# A nanobody against a putative bacterial restriction endonuclease domain

The target is a putative restriction endonuclease domain-containing protein from bacteria, and the binder is a nanobody. All structures and binding outcomes here are computed predictions, with no assay behind them.

Target sequence: MILPGGFKLPNGAERSPDASWIHKDRWNSLTPAEKEKFAPLCPDFVAELMSPSDSLEKTRLKMQEYMENGARLGWLINRRQKQVEIYRPDQEVEILQNPQFLSGETILPDFTLDLTDIW

Starting nanobody: QVQLVESGGGLVQAGGSLRLSCAASGRTFSIRSVGWFRQAQGKEREFVATILLRSGRTYYTNSVKGRFTISRDDATNTVYLQMNSLKPEDTAIYYCAAITLLSGVVSTNEEIYDYWGQGTQVTVSS

Structure prediction before any mutation:
Amino acid sequence: MILPGGFKLPNGAERSPDASWIHKDRWNSLTPAEKEKFAPLCPDFVAELMSPSDSLEKTRLKMQEYMENGARLGWLINRRQKQVEIYRPDQEVEILQNPQFLSGETILPDFTLDLTDIW
Amino acid sequence: QVQLVESGGGLVQAGGSLRLSCAASGRTFSIRSVGWFRQAQGKEREFVATILLRSGRTYYTNSVKGRFTISRDDATNTVYLQMNSLKPEDTAIYYCAAITLLSGVVSTNEEIYDYWGQGTQVTVSS
């Protein structure tokens, strides 16, 4: 499920990624009350779209935090530089300059982001 | 909340044309893309086409390329599916669906779509 809203990560941090995905079994294990506030889990997928005022270094730290807390795929999208950083657990960050598309990989099958709509 | 209402379905002879409409209301400013799906009797719902609302880029399933055109009218918050050269195998209930959370998403997975219309029947006679 793609979800708006905030999450309380296993490390205790409260985060609100610009977009997130959670397998429905994990989402459906939550009570209605947990779904109405910072849900007590880390999404399987997160995306952060940087605004002009965002610090790249602070956003990178947030992306690493998501990976350390259970996320399986993350996108840091830097519109100003037309650059994408792809985060995967236990792997070096992949940096793409001016890509046209991003794949949801095995985490989000049949899911593609056309970056022309973002740039 | 977003509401979607399809219209324009009906009965048409093979080789004919129809234009479907998907009228959006509510928080329409939040809509990032609109897709069309269809479900023939006894089959699973399948992706037909999508339009990305910021760029205007469009994507189609292979069986409709060159025959169907998705477009939009931002002034009326309406997305259209122009269906030309219709075949009996195009007979289905057609649904429009919207993605509101992230721009640029192209997906054939119906779970990605946040809002759905009620559907409109298209029947193509031989």

Residues are numbered sequentially along each chain, without an antibody scheme. Mutations are always in the nanobody.

In the starting model, the nanobody's CDR3 runs alongside a target strand, with Gly104, Val106 and Thr108 making backbone hydrogen bonds to the target's Asp114, Thr112 and Asp110. Neighboring CDR3 side chains rest on hydrophobic target residues, including Ile2, Phe111 and Leu113. CDR2 covers the target's acidic Asp114 and Asp117. Each variant is made from, and compared with, the baseline: the best design so far.

## 1. Val106Glu

Val106 in CDR3 pairs its backbone with the target's Thr112. Changing it to glutamate is predicted to weaken binding greatly.

No reliable binding geometry emerges. Valine suits an extended strand, whereas glutamate probably supports the pairing less well and brings negative charge to an acidic region.

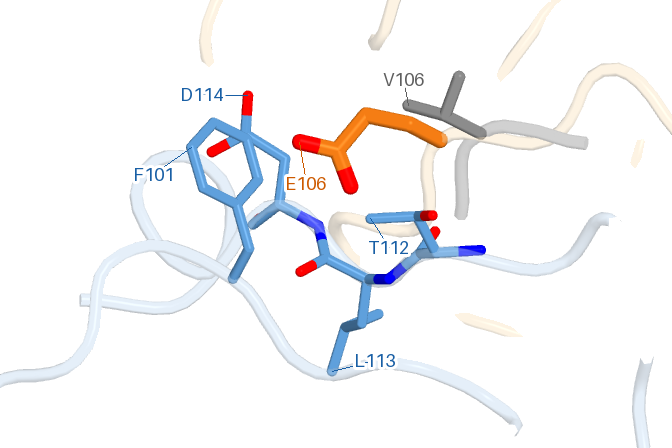
Val106Glu is laid onto the earlier pose near target Thr112, Leu113 and Asp114, with the old side chain gray, the new one orange and the target blue. These views use one predicted model apiece and draw its polar contacts as dashes; only those that persist from model to model count as bonds in the text.

## 2. Arg54Leu, Glu111Tyr and Ile112Leu

Arg54 in CDR2 hydrogen-bonds to the backbone of the target's Asp117 and Ile118. In CDR3, Glu111 grazes target Trp21 and Lys24, while Ile112 rests on target Ile2 and Phe111. The calculation strongly disfavors the combination.

The complex cannot be modelled with confidence. Leucine cannot supply arginine's side-chain hydrogen bonds, but any of the mutations could be responsible.

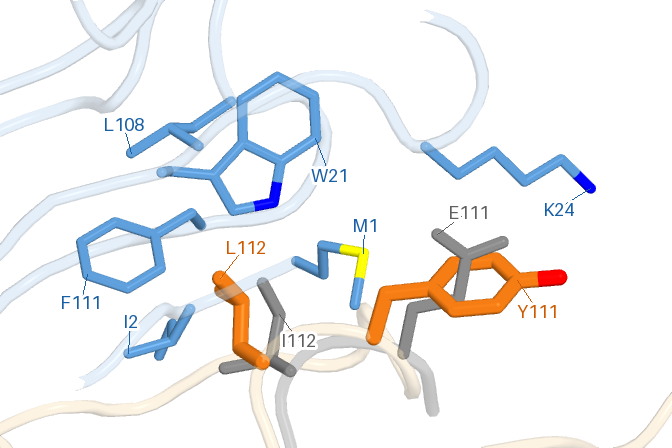
Ile112Leu and Glu111Tyr are shown with target Ile2, Trp21, Lys24 and Phe111.

## 3. Ile112Leu

Here Ile112, which lies against the target's Ile2 and Phe111, changes alone. This variant is predicted to bind far worse.

Its placement is uncertain too. Leucine differs from isoleucine only in where it branches, so shape seems to matter here beyond hydrophobicity. This mutation could by itself account for variant 2.

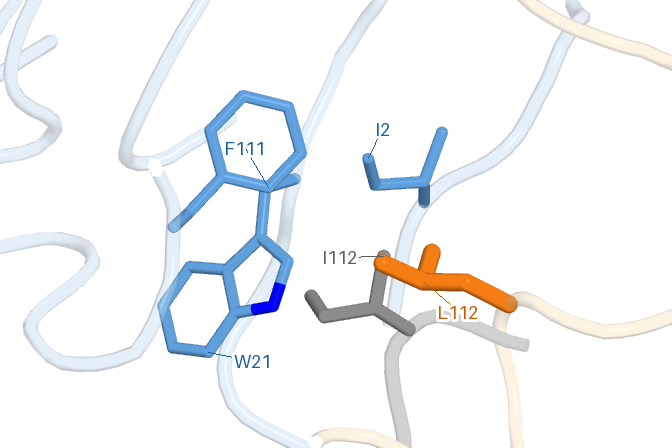
Ile112Leu is shown beside target Ile2, Trp21 and Phe111.

## 4. Ser107Val

Ser107 in CDR3 hydrogen-bonds to the backbone of target Asp110 and touches target Phe111. With valine, predicted binding is much weaker.

The model finds no convincing arrangement. Valine lacks the hydroxyl and adds bulk, which may disturb the edge of the strand pairing.

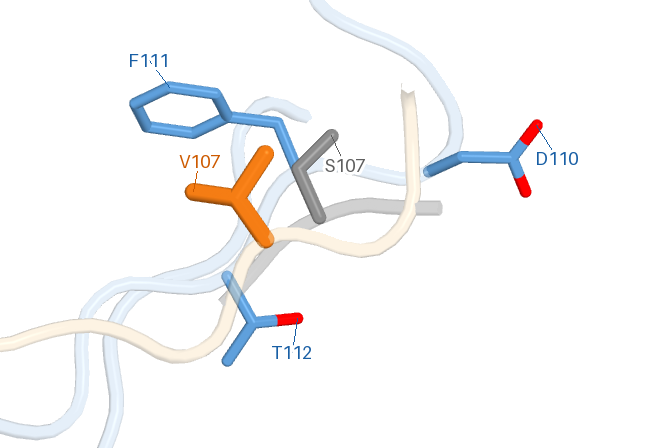
Ser107Val is overlaid on the earlier pose with target Asp110, Phe111 and Thr112.

## 5. Gly104Val

Gly104 in CDR3 uses its backbone to hydrogen-bond with the target's Asp114 and Asp117. Valine is heavily disfavored by the calculation.

There is no trustworthy complex to inspect. Glycine allows a close approach and unusual backbone angles, and a side chain probably compromises one or both.

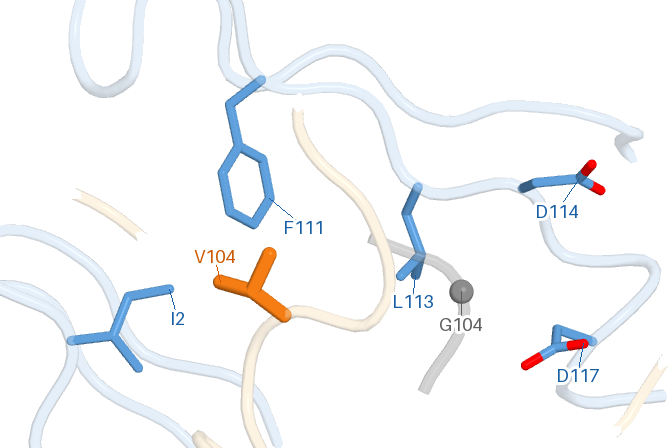
Gly104Val is placed on the earlier pose near target Leu113, Asp114 and Asp117.

## 6. Leu101Phe

Leu101 in CDR3 touches Ile2, Leu3 and Pro4 at the target's N-terminus. Phenylalanine is predicted to strengthen binding, and this variant becomes the baseline.

The new ring lies against the target's Phe111 instead. In this version of the loop, an aromatic side chain may reach that hydrophobic patch more readily.

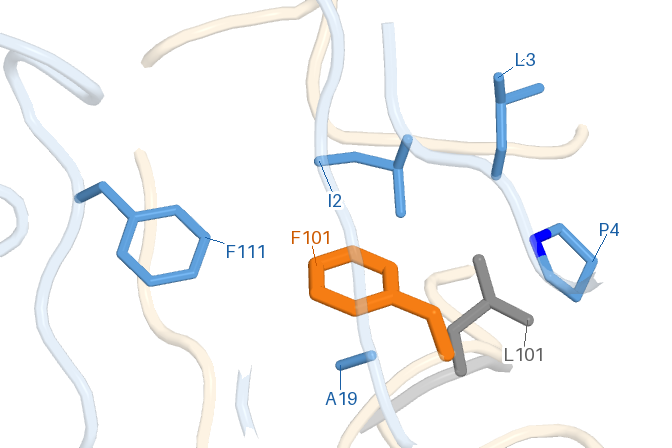
Leu101Phe is shown with target Ile2, Leu3, Pro4, Ala19 and Phe111.

## 7. Gly104Lys

Lysine replaces the glycine whose backbone bonds to target Asp114 and Asp117. The variant is predicted to bind much worse.

No dependable pose is found. Although positive charge might seem suited to these aspartates, the cost of accommodating a side chain apparently dominates.

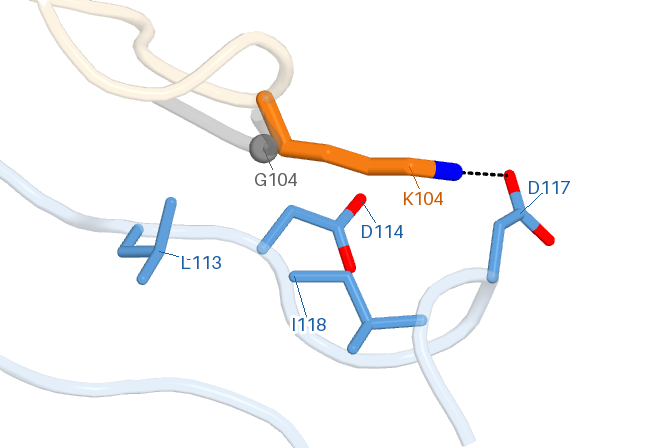
Gly104Lys is shown near target Leu113, Asp114, Asp117 and Ile118.

## 8. Arg54Lys, Leu102Gln and Ile112Phe

In this baseline, Arg54 rests on the target's Asp117, close to the like-charged target Arg79. Leu102 in CDR3 sits among target Ala19, Leu49 and Leu113, and Ile112 meets target Trp21 and Phe111. Together the mutations are predicted to weaken binding sharply.

The nanobody's position is unresolved. A polar glutamine in a hydrophobic pocket and a bulkier residue at shape-sensitive position 112 are both plausible causes.

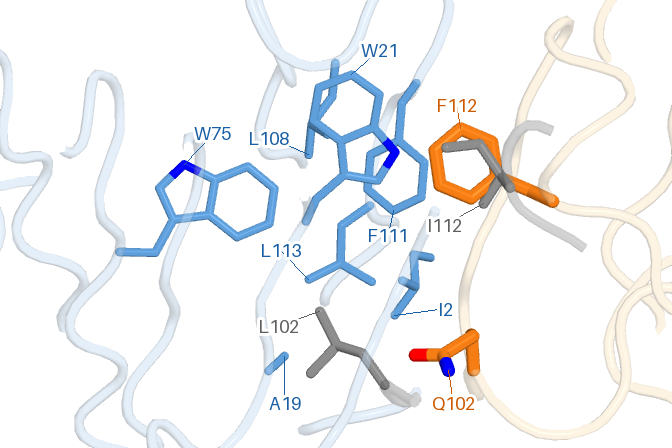
Ile112Phe and Leu102Gln are shown with target Ala19, Trp21, Phe111 and Leu113.

## 9. Gly104Arg

Gly104, backbone-bonded to target Asp114 and Asp117, now becomes arginine. The calculation disfavors it, though less severely than lysine.

Arg104 keeps the backbone pairing with target Asp114, leans on Leu113 and forms a salt bridge with Asp117. However, the nanobody's Leu52 and Arg54 stop packing against Asp117. The side chain seems to gain its contacts at CDR2's expense.

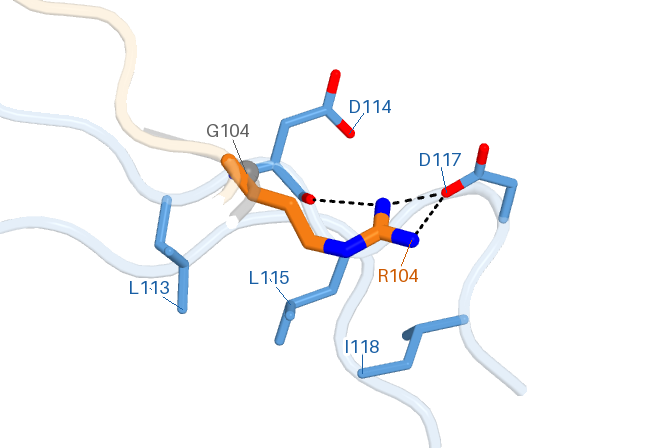
Gly104Arg is shown against target Leu113, Asp114 and Asp117.

## 10. Leu52Arg

Leu52 in CDR2 lies against the target's Asp114 and Asp117. Arginine here is predicted to bind far worse.

The model cannot place this variant reliably. A long, charged side chain may crowd aspartates that already have polar partners.

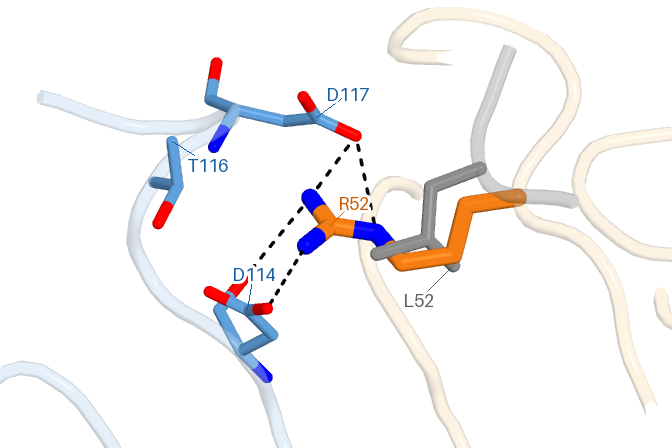
Leu52Arg is shown beside target Asp114, Thr116 and Asp117.

## 11. Arg32Lys, Arg54Tyr and Leu102Ile

Arg32 in CDR1 only brushes target Asp117, Arg54 packs against it, and Leu102 occupies the pocket of target Ala19, Leu49 and Leu113. The calculation strongly disfavors this set.

No clear binding mode results. Isoleucine's early branch may fit the pocket poorly, or tyrosine may not suit the surroundings of Asp117, but the effects cannot be separated.

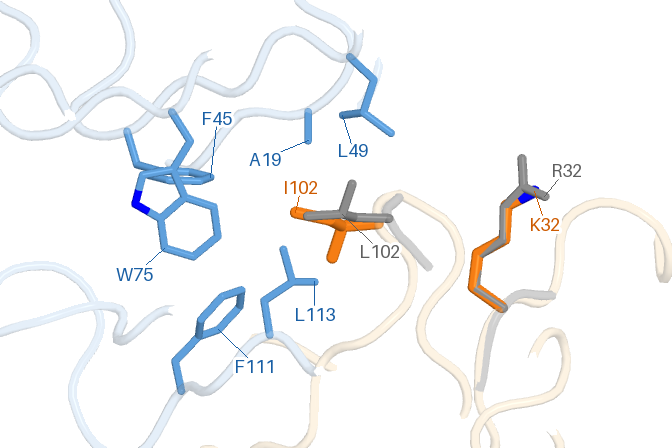
Leu102Ile and Arg32Lys are laid onto the earlier pose, with target Ala19, Leu49 and Leu113 drawn.

## 12. Arg32Glu, Ile112Val and Asp114Phe

Arg32 skims target Asp117, and Ile112 rests on target Trp21 and Phe111. The nanobody's own Asp114, in CDR3, lightly touches target Ile2. Predicted binding falls steeply with these mutations.

Glu32 has no steady contact. Val112 meets target Ile2 and Phe111 and makes a backbone hydrogen bond with Ile2, while Phe114 reaches target Met1 and Leu3. Meanwhile, Leu52 loses its packing on target Asp114, and Arg54 its packing on Asp117. Gains at the target's N-terminus apparently do not repay a looser CDR2.

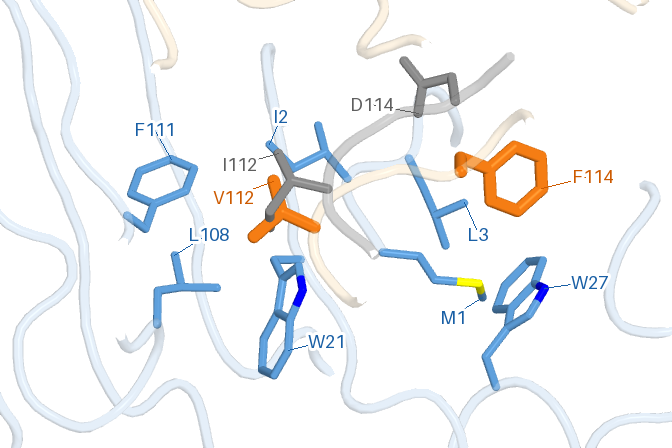
Ile112Val and Asp114Phe are shown with target Met1, Ile2, Leu3 and Phe111.

## 13. Phe101Met, Ser103Ile and Gly104Tyr

In CDR3, Phe101 lies on target Phe111, Ser103 grazes target Leu113, Asp117 and Ile118, and Gly104 bonds to both target aspartates, Asp114 and Asp117. This combination is predicted to bind much worse.

The modelled placement is unreliable. Given the single mutations at position 104, tyrosine is the leading suspect, although the others may contribute.

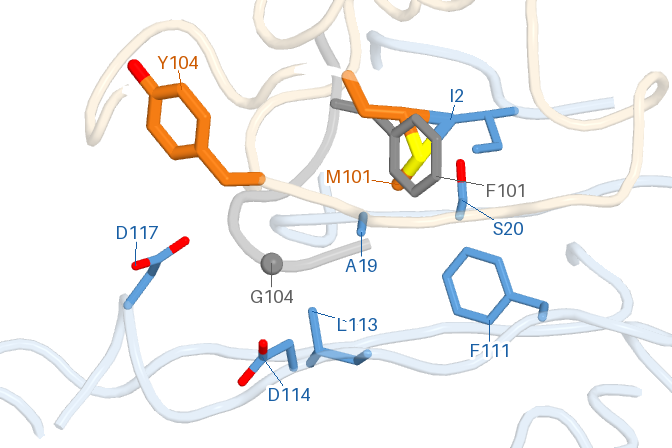
Phe101Met and Gly104Tyr are shown with target Phe111, Leu113, Asp114 and Asp117.

## 14. Tyr59Met, Leu102Tyr and Gly104Lys

Tyr59 in CDR2 and Gly104 both hydrogen-bond to target Asp114, while Leu102 nestles against target Ala19, Leu49 and Leu113. The changes are predicted to weaken binding greatly.

No credible complex forms in the model. Gly104Lys alone had a similar effect, so little can be learned about the other mutations.

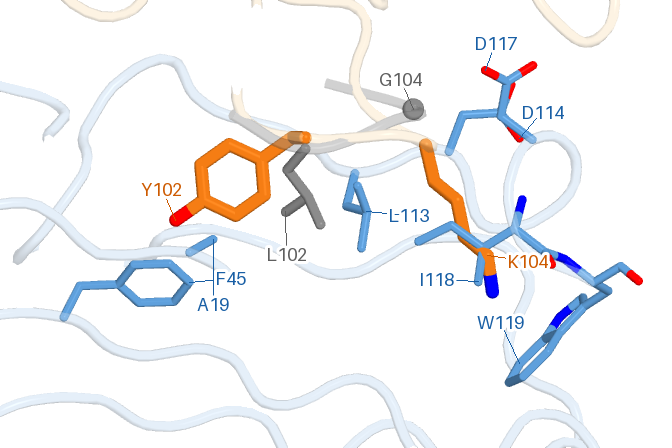
Leu102Tyr and Gly104Lys are overlaid on the earlier pose near target Ala19, Leu113, Asp114 and Asp117.

## 15. Leu102Met, Val105Ala and Thr108Ser

Within CDR3, Leu102 contacts target Ala19, Leu49 and Leu113, Val105 touches target Phe111, and Thr108 pairs its backbone with target Asp110. The calculation favors this variant, and all three mutations enter the baseline.

Met102 keeps target Ala19 and Leu113 and exchanges Leu49 for Phe45 and Trp75. Ala105 and Ser108 preserve their predecessors' contacts, and the nanobody's Asn109 gains a hydrogen bond to the backbone of target Pro109. Flexible methionine may follow the pocket's shape while smaller neighbors let the loop settle, but no mutation can be credited individually.

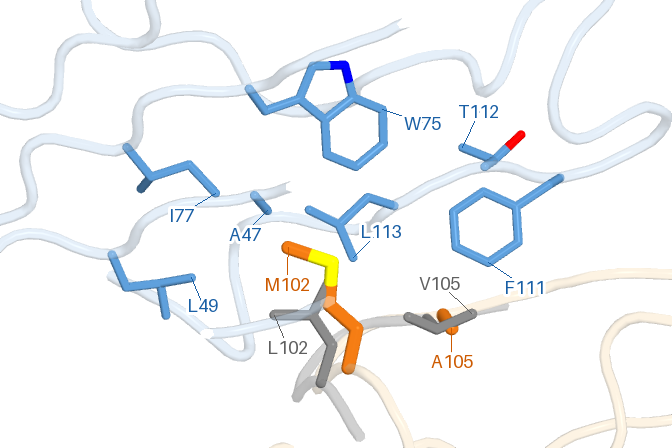
Leu102Met and Val105Ala are shown with target Leu49, Trp75, Phe111 and Leu113.

## 16. Ser55Arg, Ser103Gln and Gly104Leu

Ser55 in CDR2 hydrogen-bonds to target Asp117, Ser103 lies loosely near it, and Gly104 pairs with target Asp114. The resulting variant is predicted to bind far worse.

Arg55 forms a salt bridge with target Asp117, Gln103 hardly touches Leu113, and Leu104 packs on Leu113 and Asp114 while keeping its backbone bond. Yet Leu52 and Arg54 lose their hold on Asp117. As in variant 9, added bulk probably displaces CDR2.

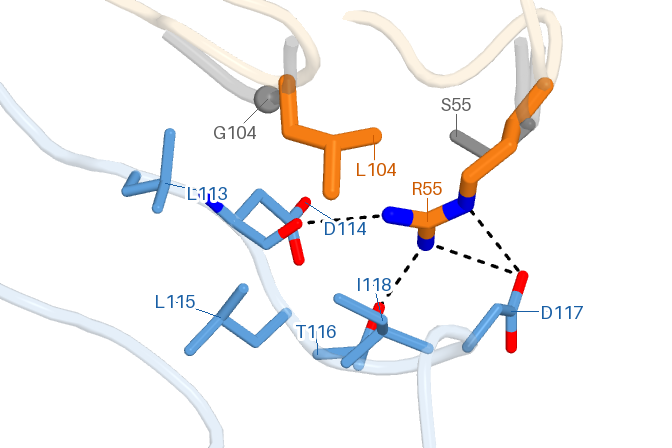
Gly104Leu and Ser55Arg are shown near target Leu113, Asp114 and Asp117.

## 17. Arg32Lys

Arg32 in CDR1 has no lasting contact with the target in this baseline. Lysine leaves predicted binding about the same and is not carried forward.

Lys32 only grazes target Asp117, consistent with a peripheral position that tolerates a swap of like charges.

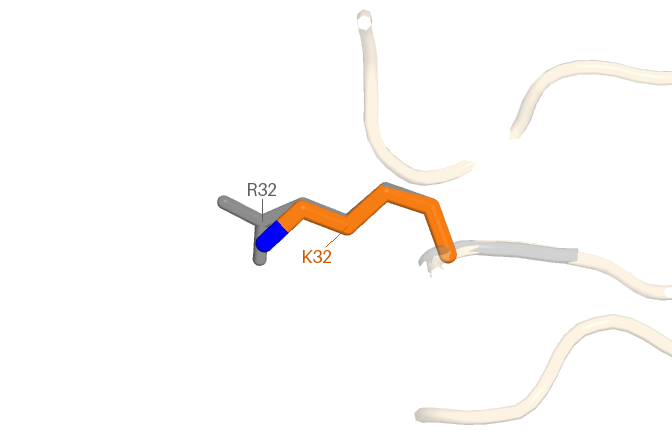
Arg32Lys is shown with no target residue close enough to draw.

## 18. Phe29Ser, Arg32Lys and Phe101Leu

Neither Phe29 nor Arg32 in CDR1 steadily touches the target, while Phe101 now rests on target Trp21, Phe45 and Phe111. This variant is predicted to bind better and becomes the baseline.

Ser29 and Lys32 stay off the interface. Leu101 contacts target Ala19, Ser20 and Phe111, rather than the N-terminus it touched originally. The contacts do not explain the gain. Leucine may suit the remodelled CDR3, or Ser29 may act indirectly, so the reversal of variant 6 cannot be judged by itself.

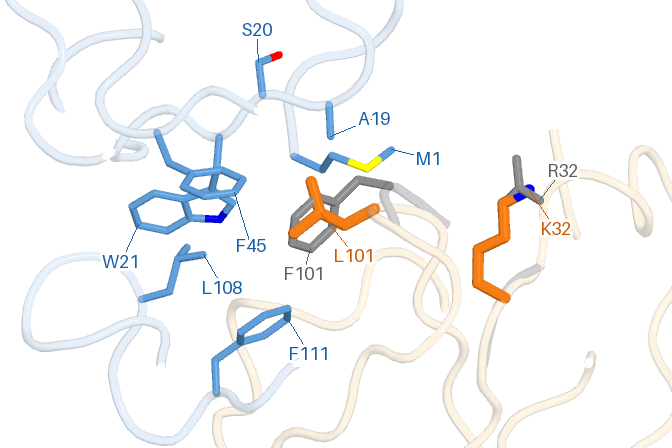
Phe101Leu and Arg32Lys are shown, with target Ala19, Ser20, Trp21 and Phe111 drawn.

## The resulting design

Variant 18 is the best overall. It carries Phe29Ser, Arg32Lys, Leu102Met, Val105Ala and Thr108Ser, has a confidently modelled interface, and is predicted to bind far better than the start.

Final nanobody: QVQLVESGGGLVQAGGSLRLSCAASGRTSSIKSVGWFRQAQGKEREFVATILLRSGRTYYTNSVKGRFTISRDDATNTVYLQMNSLKPEDTAIYYCAAITLMSGAVSSNEEIYDYWGQGTQVTVSS

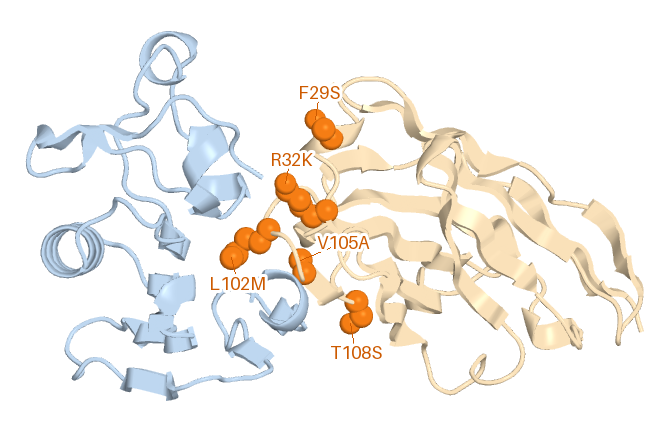
The whole final complex shows the target in pale blue and the nanobody in pale orange, with side chains that differ from the start as orange spheres.

## What this target wants from a binder

The predictions favor a CDR3 that pairs closely with the target's backbone from Asp110 to Asp114. That means glycine at nanobody position 104, strand-friendly valine at 106 and a small hydrogen-bonding serine at 107. Alanine at 105 and serine at 108 are compatible with this pairing.

They also favor well-shaped hydrophobic side chains alongside it. Met102 fits among target Ala19, Phe45, Ala47, Trp75 and Leu113, and Ile112 rests on target Phe111. Position 101 reaches Phe111 with either leucine or phenylalanine, and the preference appears to depend on the surrounding sequence.

Around target Asp114 and Asp117, the favored designs retain CDR2's Leu52, Arg54, Ser55, Arg57 and Tyr59, which combine packing, hydrogen bonds and a salt bridge from Arg57 to Asp114. Only Leu52 was tested alone.

The calculations argue against glutamate at 106, valine at 107, arginine at 52, even a conservative leucine at 112, and every side chain tried at 104. Where a new salt bridge to target Asp117 comes with lost CDR2 packing, the exchange is disfavored.